The starting design is an antibody Fv modelled against an acyl carrier protein from Actinomycetes, with its loops gathered around a helix near the target's C-terminal end.

The target sequence: MDRVYDRLVTLLSDKFEVDPGQIGPDVTLDELALDSLAVVELYVTLQEEWQVPLDDSAAAADLTVTDVARAVTALLDTTGPSTGHEAVQ

The starting design: VH: EVQLVQSGAEVKKPGSSVKVSCKASGGSFKWNIFSWVRQAPGQGLEWMGGIFPLANATNYAQKFQGRVTITADESTSTAYMELSSLRSEDTAVYYCARLDLRRDLKYSWGQGTLVTVSS VL: NFMLTQPHSVSESPGKTVTISCTRSSGSIGDNDVYWYQQRPGSAPTTVIYRDNKRPSGVPDRFSGSIDSSSNSASLTISGLKTEDEADYYCQSSENPFSPKVFGGGTKLTVL

Folding the sequences together gives this model.
Amino acid sequence: MDRVYDRLVTLLSDKFEVDPGQIGPDVTLDELALDSLAVVELYVTLQEEWQVPLDDSAAAADLTVTDVARAVTALLDTTGPSTGHEAVQ
Amino acid sequence: EVQLVQSGAEVKKPGSSVKVSCKASGGSFKWNIFSWVRQAPGQGLEWMGGIFPLANATNYAQKFQGRVTITADESTSTAYMELSSLRSEDTAVYYCARLDLRRDLKYSWGQGTLVTVSS
Amino acid sequence: NFMLTQPHSVSESPGKTVTISCTRSSGSIGDNDVYWYQQRPGSAPTTVIYRDNKRPSGVPDRFSGSIDSSSNSASLTISGLKTEDEADYYCQSSENPFSPKVFGGGTKLTVL
């Protein structure tokens, strides 16, 4: 079970008010009607919640829900104390 | 459909540096996680480090920290690994491998680059 | 961090079935994707199993991968062994896709 994907679905429905019935693994952010500002806000929210260095340059409307979840998952534990990132401050 | 083509074999003297290239075709370059893996003669596979251009991030095995530098150039779709202060025990085949997060999450391997370090 | 342990060598006759194990030392094998690579002498590794049990296009269906949570291990099974299957086989996993890659020590498969 993919914790990041499940949390992303919840985030899209609750914070971004996307109809849960429209959310699926192959659905793009564009198809969920997220405008460019909403996509940036989603990325900021994911960076803060998961403590990952997800760069704004990764923000694109043609990304699927799966793409976004995979990017976050790939970066888990890269900003922890062992990597010397912001959490050390 | 995804191909990784590495630079050619090199013969180096102890104390010098080598830089190996890995040109990737297909897919979205920034969404590739590149790993550099070496194999000394008769030995197993040893992970050296990697780069994830999407996150502008690198990581290195502690054994190689301070001697290895991994970079990527999106404009040429090429990843690089540079190993400095070469010793005879660095004689190995150096592989790049990549995972494309936007595709099937399958690893693809380059053909390998033999680096021979001898006097 | 964790280690992946493979047998050093296995052998079996053509037409038979062999299973190569890959045991994870700490954490759950089932939490992270396991990959299997075949390496023939003088050649680069190629992927024969990805994400535990999936086969790339062109890999025969006699290759299969599985996970056993109770023994905390992954397995590569090759049925109907052929002489061209003689190679070294490596398992690999990581905690996350960008985390350090952990390779098993490799298993030399001999087809007699």
């Amino acid at each position: 079970m993919d914790r990041v994907y499940d949390r992303l679905v919840t985030l899209l429905s609750d914070k971004f008010e996307v109809d849960p019935g429209q959310i699926g693994p192959d659905v793009t952010l564009d198809e969920l009607a997220l405008d460019s500002l909403a996509v940036v806000e989603l990325y900021v929210t994911l960076q803060e919640e998961w403590q990952v260095p997800l760069d704004d340059s990764a923000a694109a409307a043609d990304l699927t829900v799966t793409d976004v979840a995979r990017a976050v998952t790939a970066l888990l534990d890269t900003t922890g104390p062992s990597t010397g990132h912001e959490a050390v401050q | 459909e995804v191909q990784l083509v590495q630079s050619g074999a090199e013969v180096k003297k102890p104390g010098s540096s080598v830089k190996v290239s890995c040109k990737a075709s297909g897919g979205s370059f920034k969404w590739n996680i590149f790993s550099w893996v070496r194999q000394a003669p008769g030995q197993g596979l040893e992970w050296m480090g990697g780069i994830f251009p999407l996150a502008n991030a690198t990581n290195y095995a502690q054994k190689f920290q301070g001697r290895v530098t991994i970079t990527a150039d999106e404009s040429t779709s090429t990843a690089y690994m540079e190993l400095s202060s070469l010793r005879s025990e660095d004689t190995a085949v150096y592989y790049c491998a990549r995972l494309d997060l936007r595709r099937d999450l399958k690893y693809s391997w380059g053909q390998g680059t033999l680096v021979t370090v001898s006097s | 961090n964790f280690m992946l342990t493979q047998p050093h060598s296995v052998s079996e006759s053509p037409g038979k079935t062999v299973t190569i194990s890959c045991t994870r030392s700490s954490g759950s094998i089932g939490d992270n994707d396991v990959y299997w690579y075949q390496q023939r002498p003088g050649s680069a590794p190629t992927t024969v199993i990805y994400r535990d049990n999936k086969r790339p296009s062109g890999v025969p269906d006699r290759f299969s991968g599985s996970i056993d949570s109770s023994s905390n291990s992954a397995s590569l099974t090759i049925s109907g062994l052929k002489t061209e299957d003689e190679a070294d086989y490596y398992c690999q996993s990581s905690e996350n896709p960008f985390s350090p890659k952990v390779f098993g020590g490799g298993t030399k498969l001999t087809v007699l």

Every structure and every effect on binding here is a computer prediction, presumably a reasonable guess but never a measurement. Antibody residues are marked HC (heavy chain) or LC (light chain) and numbered sequentially along each chain; unmarked residues belong to the target.

HC Trp31 lies across Leu63, Asp67 and Ala71, while HC Arg102 forms a salt bridge with Asp67. Backbone hydrogen bonds from HC Leu101 and HC Arg103 hold Arg70. Farther along the helix, HC Phe52 meets Leu75, and the third LC loop covers the stretch from Thr73 to Thr78. This design is the first reference, and a candidate replaces the reference only by improving on it.

Do HC F29S and HC L54K compromise recognition of the target? HC Phe29 has no stable contact, and HC Leu54 rests on Ala58. Yes, predicted recognition is badly compromised, and no reliable pose emerges. Lysine may suit the nonpolar patch poorly, or serine may remove support from within the first HC loop.

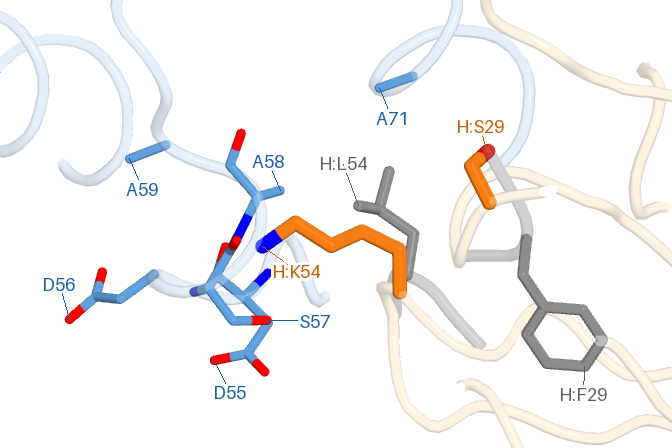
HC L54K and HC F29S overlaid on the reference pose near Asp55, Ser57 and Ala58, with old side chains gray, new ones orange and target residues blue. Here and below, any dashes link polar atoms that lie close in one sampled model; the text follows the consensus of the predictions, so the two can differ.

Does binding survive HC L54V, HC L101I and LC N96R intact? HC Leu54 touches Ala58, HC Leu101 holds Arg70 and Ala74, and LC Asn96 hydrogen-bonds to the Leu76 backbone. No, predicted binding weakens sharply. The complex is too uncertain to read, so no single mutation can be blamed.

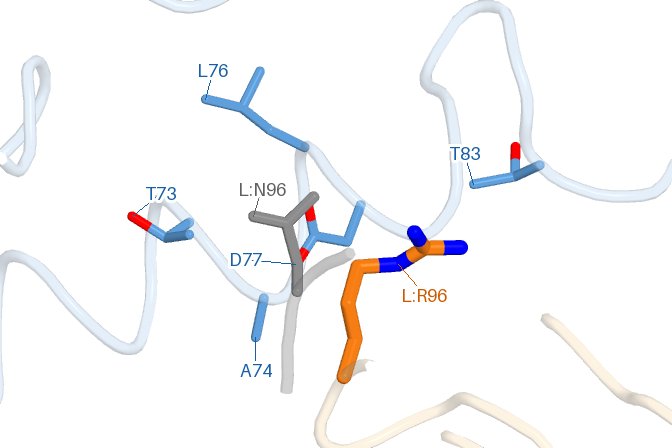
LC N96R beside Leu76 and Asp77.

True or false: with HC W31F and HC L105I, the antibody no longer binds as well as the reference? HC Trp31 spans Leu63, Asp67 and Ala71, and HC Leu105 leans on Arg70. False; it is predicted to bind about as well. The smaller ring loses Ala71 and the isoleucine lets go of Arg70, but a shifted pose brings HC Phe52 to Ala71 and HC Ala55 to Asp55, perhaps compensating. Neither mutation is kept.

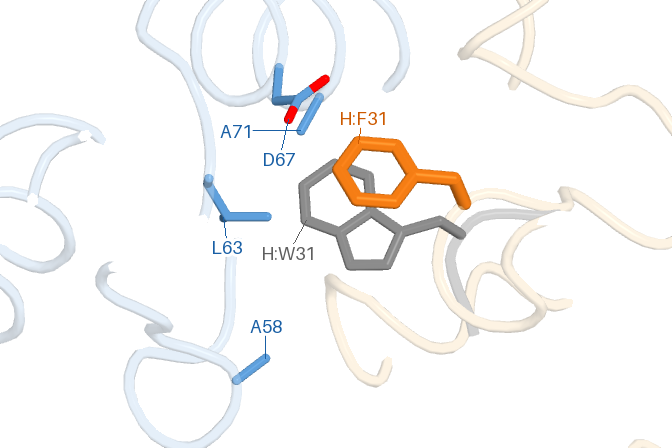
HC W31F among Leu63, Asp67 and Ala71.

What's the likely effect of LC R51Q, which replaces an arginine lying close to the target's Arg70? Likely a gain in binding. The glutamine makes no lasting contact, and the pose adjusts so that HC Leu54 meets the target's own Leu54. The benefit probably comes from relieving repulsion between two positive charges. This candidate becomes the reference.

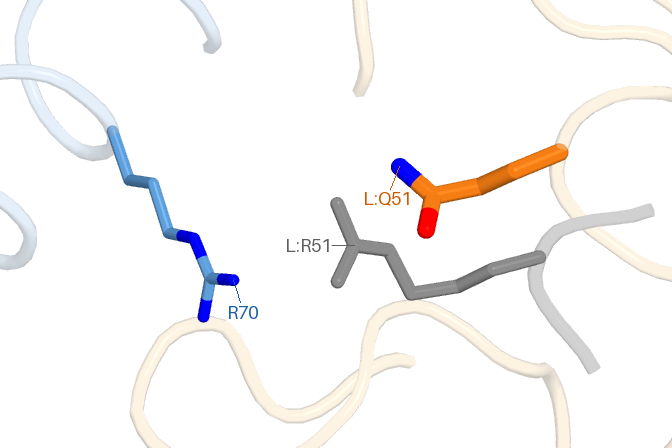
LC R51Q and the target's Arg70.

Does the variant with HC F52V, HC A55G and LC N96R bind less well than the reference? Both HC residues touch Leu75, while LC Asn96 bonds to the Leu76 backbone. No, it is predicted to bind better, and all three mutations carry forward.

In the shifted pose, HC Val52 covers Ala74 and Leu75, HC Gly55 only grazes the target, and HC Lys30 gains a salt bridge with Asp55. LC Arg96 bonds to the Asp77 backbone and reaches Gly80, while LC Glu95 no longer sits near the like-charged Asp77. Smaller HC side chains may let the antibody settle where charges match better, though the individual contributions cannot be separated.

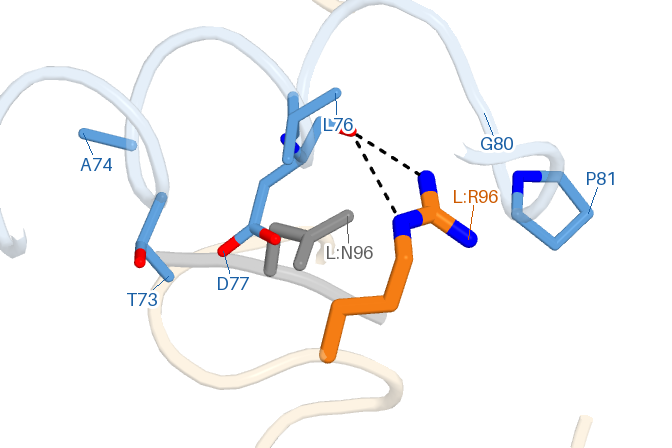
LC N96R with Leu76, Asp77 and Gly80.

Do HC A57L, HC L101Y and LC P97L compromise recognition? HC Ala57 touches Thr78, HC Leu101 holds Arg70 and Ala74, and LC Pro97 sits on Thr73. Yes, modelled recognition suffers severely, leaving no dependable pose. All three replacements are larger, so crowding against the helix is plausible.

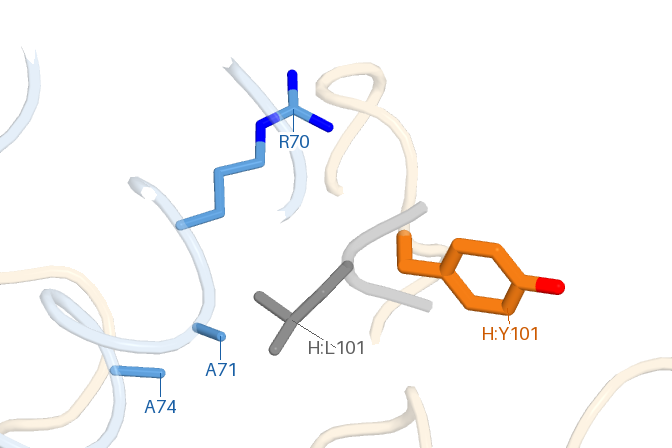
HC L101Y overlaid on the reference pose beside Arg70, Ala71 and Ala74.

Does binding survive LC F98L and LC S99N intact? LC Phe98 covers Thr73 and Ala74 and bonds to Asp77 through its backbone; LC Ser99 just brushes Asp77 and Thr78. No, it is expected to weaken. The leucine keeps the packing and adds Arg70, and the asparagine bonds to Asp77. However, LC positions 96 and 98 both lose their hydrogen bonds to that residue, which may outweigh even its new salt bridge with LC Lys101.

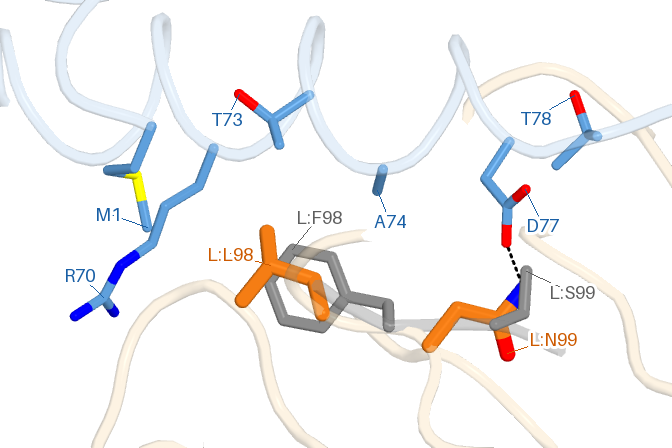
LC F98L and LC S99N near Thr73, Ala74 and Asp77.

True or false: with HC V52F and LC R96S, binding falls short of the reference? HC Val52 contacts Ala74 and Leu75, and LC Arg96 lies along Asp77 and Gly80. True, predicted binding is far weaker. The phenylalanine keeps the same partners and the serine bonds to Asp77, but the pose moves, breaking the HC Lys30 salt bridge and the HC Leu54 packing. The restored bulk, the lost arginine or both could be responsible.

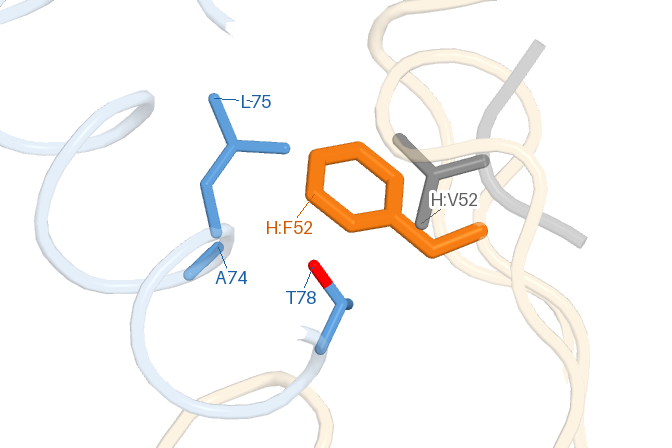
HC V52F against Ala74, Leu75 and Thr78.

What's the likely effect of HC L54V alone, where the leucine touches the target's Leu54 and Ala71? Likely no real change. Valine gives up Ala71 but gains a backbone hydrogen bond with Asp55, apparently an even trade. The reference stays as it is.

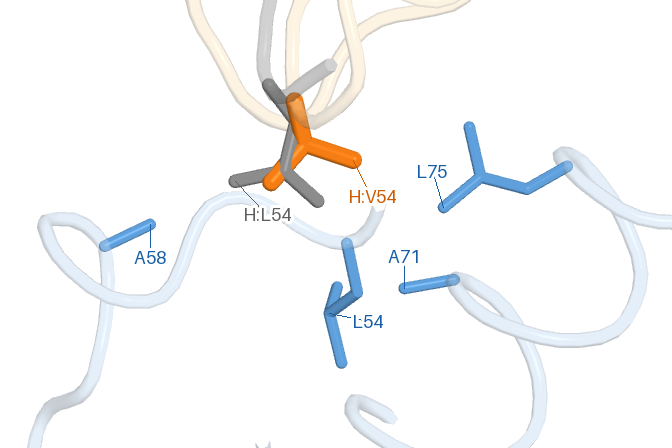
HC L54V near the target's Leu54, Ala58 and Ala71.

Does the variant with HC L101E and LC R96F bind less well than the reference? HC Leu101 contacts Arg70 and Ala74, and LC Arg96 contacts Asp77 and Gly80. Yes, far less well in the prediction, which finds no convincing pose. Glutamate may be costly to bury against Ala74, even with Arg70 nearby, and a phenylalanine side chain cannot supply arginine's hydrogen bonds.

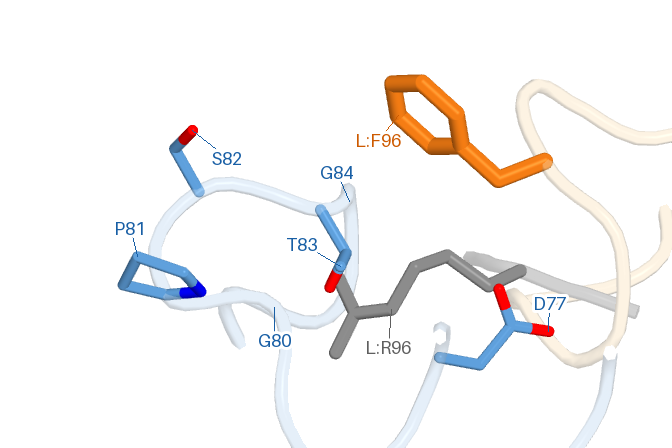
LC R96F beside Asp77, Gly80 and Pro81.

Do LC R96K and LC F98I compromise recognition? Both original residues hydrogen-bond to Asp77, and the phenylalanine also covers Thr73 and Ala74. Yes, computed recognition drops steeply. Both bonds disappear, and the isoleucine ends up on Asp77 and Thr78 as the pose shifts. Keeping a positive charge at LC position 96 seems insufficient to hold this altered loop in place.

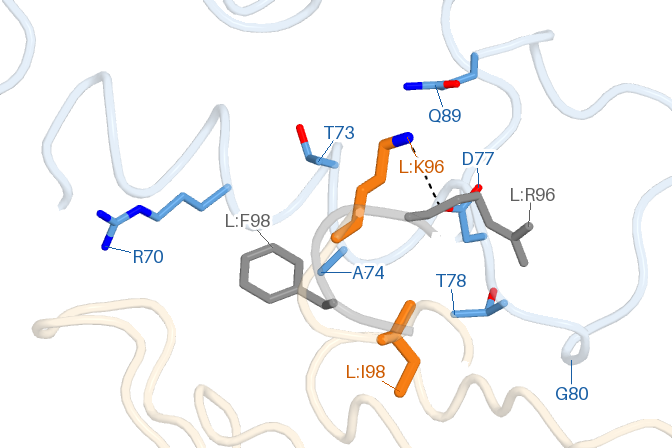
LC R96K and LC F98I with Thr73, Ala74, Asp77 and Thr78.

Does binding survive LC F98Y, which adds a hydroxyl to the ring lying on Thr73 and Ala74? No, it is predicted to weaken. Tyrosine retains that packing and reaches Arg70, but the backbone bond to Asp77 goes, as does the contact between HC Leu54 and the target's Leu54. Even a small addition seems to disturb how this loop sits.

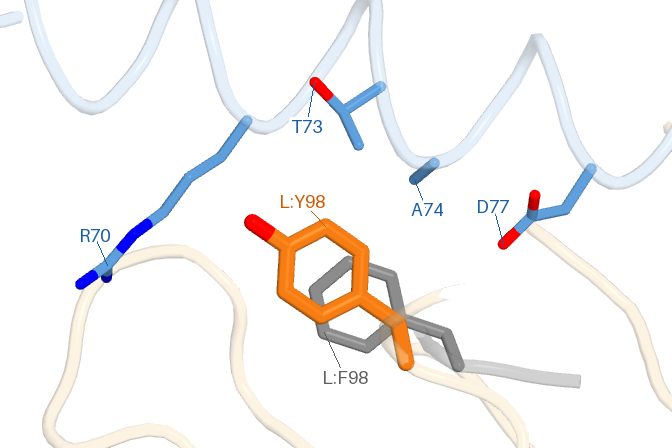
LC F98Y among Arg70, Thr73, Ala74 and Asp77.

True or false: with HC G55I and HC T58M, the antibody no longer matches the reference? HC Gly55 skims Pro53 and Leu75, and HC Thr58 skims Thr78. True, it is expected to bind much less well. The isoleucine rests on Leu75 and the methionine makes only glancing contacts. Meanwhile HC Lys30 loses its salt bridge and HC Val52 loses Ala74, suggesting that the added bulk displaces the antibody.

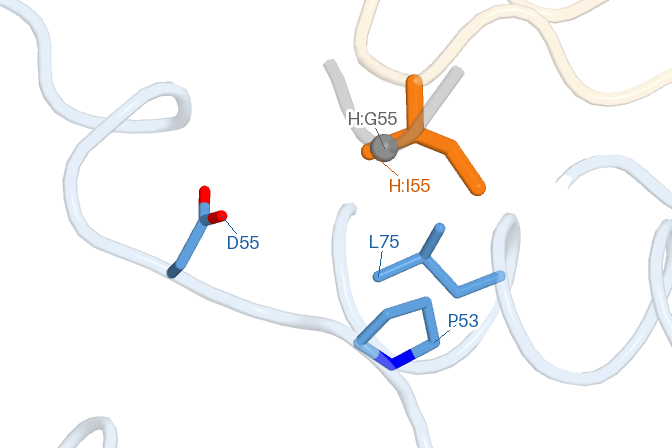
HC G55I near Pro53, Asp55 and Leu75.

What's the likely effect of HC A57H and LC F98V? HC Ala57 sits against Thr78, and LC Phe98 against Thr73, Ala74 and Asp77. Likely a large loss in binding. There is no trustworthy pose to inspect, but histidine could crowd Thr78, and valine could be too short to replace the ring.

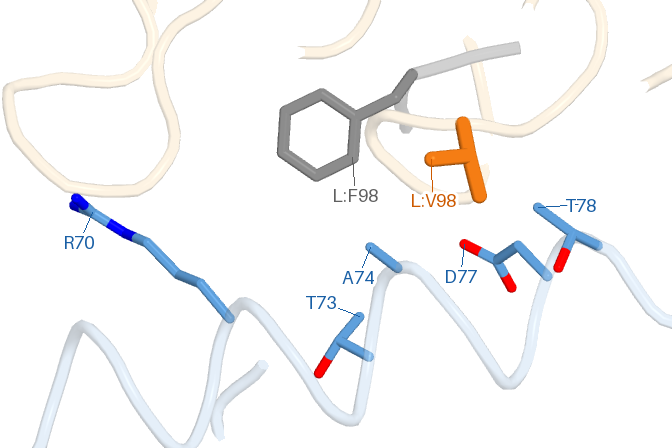
LC F98V beside Thr73, Ala74 and Asp77.

Does the variant with HC W31L and HC G55M bind less well than the reference? HC Trp31 covers Leu63, Asp67 and Ala71, while HC Gly55 hardly reaches Pro53 and Leu75. Yes, predicted binding is much poorer, and the antibody's placement becomes uncertain. Losing the broad ring may matter, as may putting a long side chain where there was none.

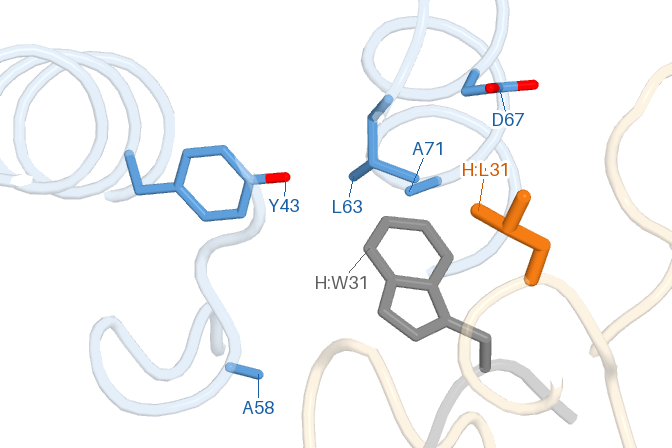
HC W31L with Leu63, Asp67 and Ala71.

Do HC R102D and LC F98V compromise recognition? HC Arg102 now forms salt bridges with both Asp62 and Asp67, and LC Phe98 lies on Thr73 and Ala74. Yes, recognition is predicted to suffer greatly, with no clear pose. An aspartate facing two acidic residues should be repelled, although the accompanying valine could also account for the loss.

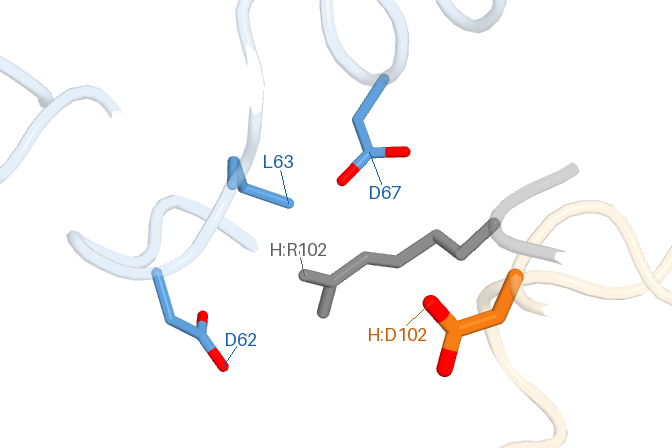
HC R102D overlaid on the reference pose by Asp62, Leu63 and Asp67.

Does binding survive HC P53L and HC L54V intact? HC Pro53 has no consistent contact, and HC Leu54 touches the target's Leu54 and Ala71. Yes, and it is predicted to improve, making this the new reference.

HC Val54 bonds backbone to backbone with Asp55 and nestles among Ala58, Ala71 and Leu75, while HC Trp31 also reaches Ala58. Since the valine alone changes little, the gain appears to need HC Leu53. That leucine has no stable target contact either, so removing the proline may help by letting the loop reshape.

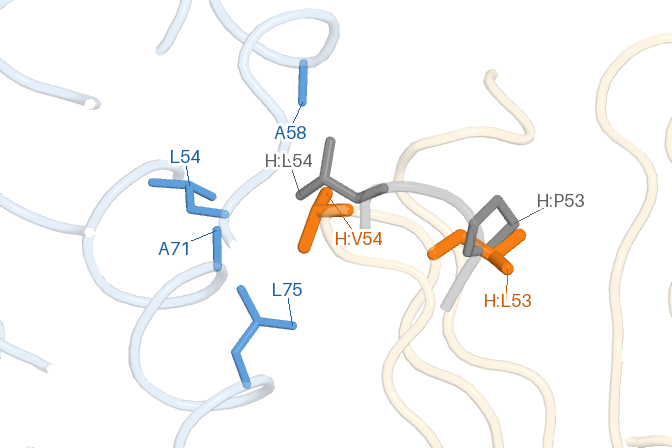
HC L54V and HC P53L near Ala58, Ala71 and Leu75.

True or false: with HC R103E, LC P97F and LC S99H, binding falls below the reference? HC Arg103 holds Arg70 through its backbone, LC Pro97 rests on Thr73, and LC Ser99 lightly touches Asp77 and Thr78. True, modelled binding is weaker. The glutamate preserves the backbone bond and the histidine meets Asp77, but the phenylalanine leaves Thr73, and LC Arg96 loses Gly80 and Pro81. A displaced LC loop may explain the decline.

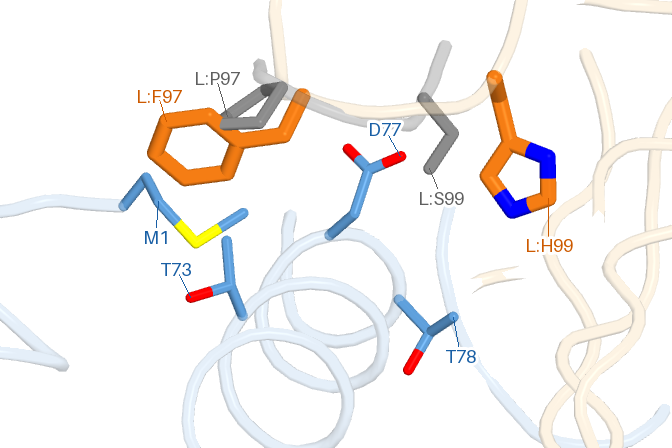
LC P97F and LC S99H beside Thr73, Asp77 and Thr78.

The best design overall carries HC F52V, HC P53L, HC L54V and HC A55G, together with LC R51Q and LC N96R. Its interface is modelled with confidence, and it is predicted to bind far better than the starting design.

Its sequence: VH: EVQLVQSGAEVKKPGSSVKVSCKASGGSFKWNIFSWVRQAPGQGLEWMGGIVLVGNATNYAQKFQGRVTITADESTSTAYMELSSLRSEDTAVYYCARLDLRRDLKYSWGQGTLVTVSS VL: NFMLTQPHSVSESPGKTVTISCTRSSGSIGDNDVYWYQQRPGSAPTTVIYQDNKRPSGVPDRFSGSIDSSSNSASLTISGLKTEDEADYYCQSSERPFSPKVFGGGTKLTVL

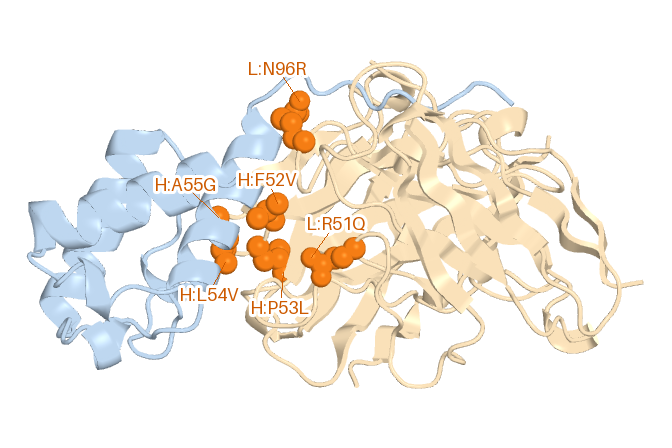
The whole final complex, with the target pale blue, the antibody pale orange and side chains that differ from the start as orange spheres.

So what does this target want? The predictions favor close nonpolar packing along its helix, with matching charges on either side. HC Trp31 spreads a broad ring over Ala58, Leu63 and Ala71, compact valines at HC positions 52 and 54 meet Leu75, and HC Leu101 covers Ala74. LC Pro97 and LC Phe98 share Thr73, and at LC position 98 even tyrosine is a step down. Around this core, HC Lys30 pairs with Asp55, HC Arg102 pairs with Asp62 and Asp67, and LC Arg96 bonds to the backbone of Asp77 and Pro81.

The predictions also favor backbone hydrogen bonds to Arg70 with a neutral residue nearby at LC position 51, and leucine over proline at HC position 53 when valine follows it. They lean against bulk at HC positions 55 and 57, acidic residues at HC positions 101 and 102, and aliphatic replacements for LC Phe98, although those warnings all come from candidates with several mutations at once.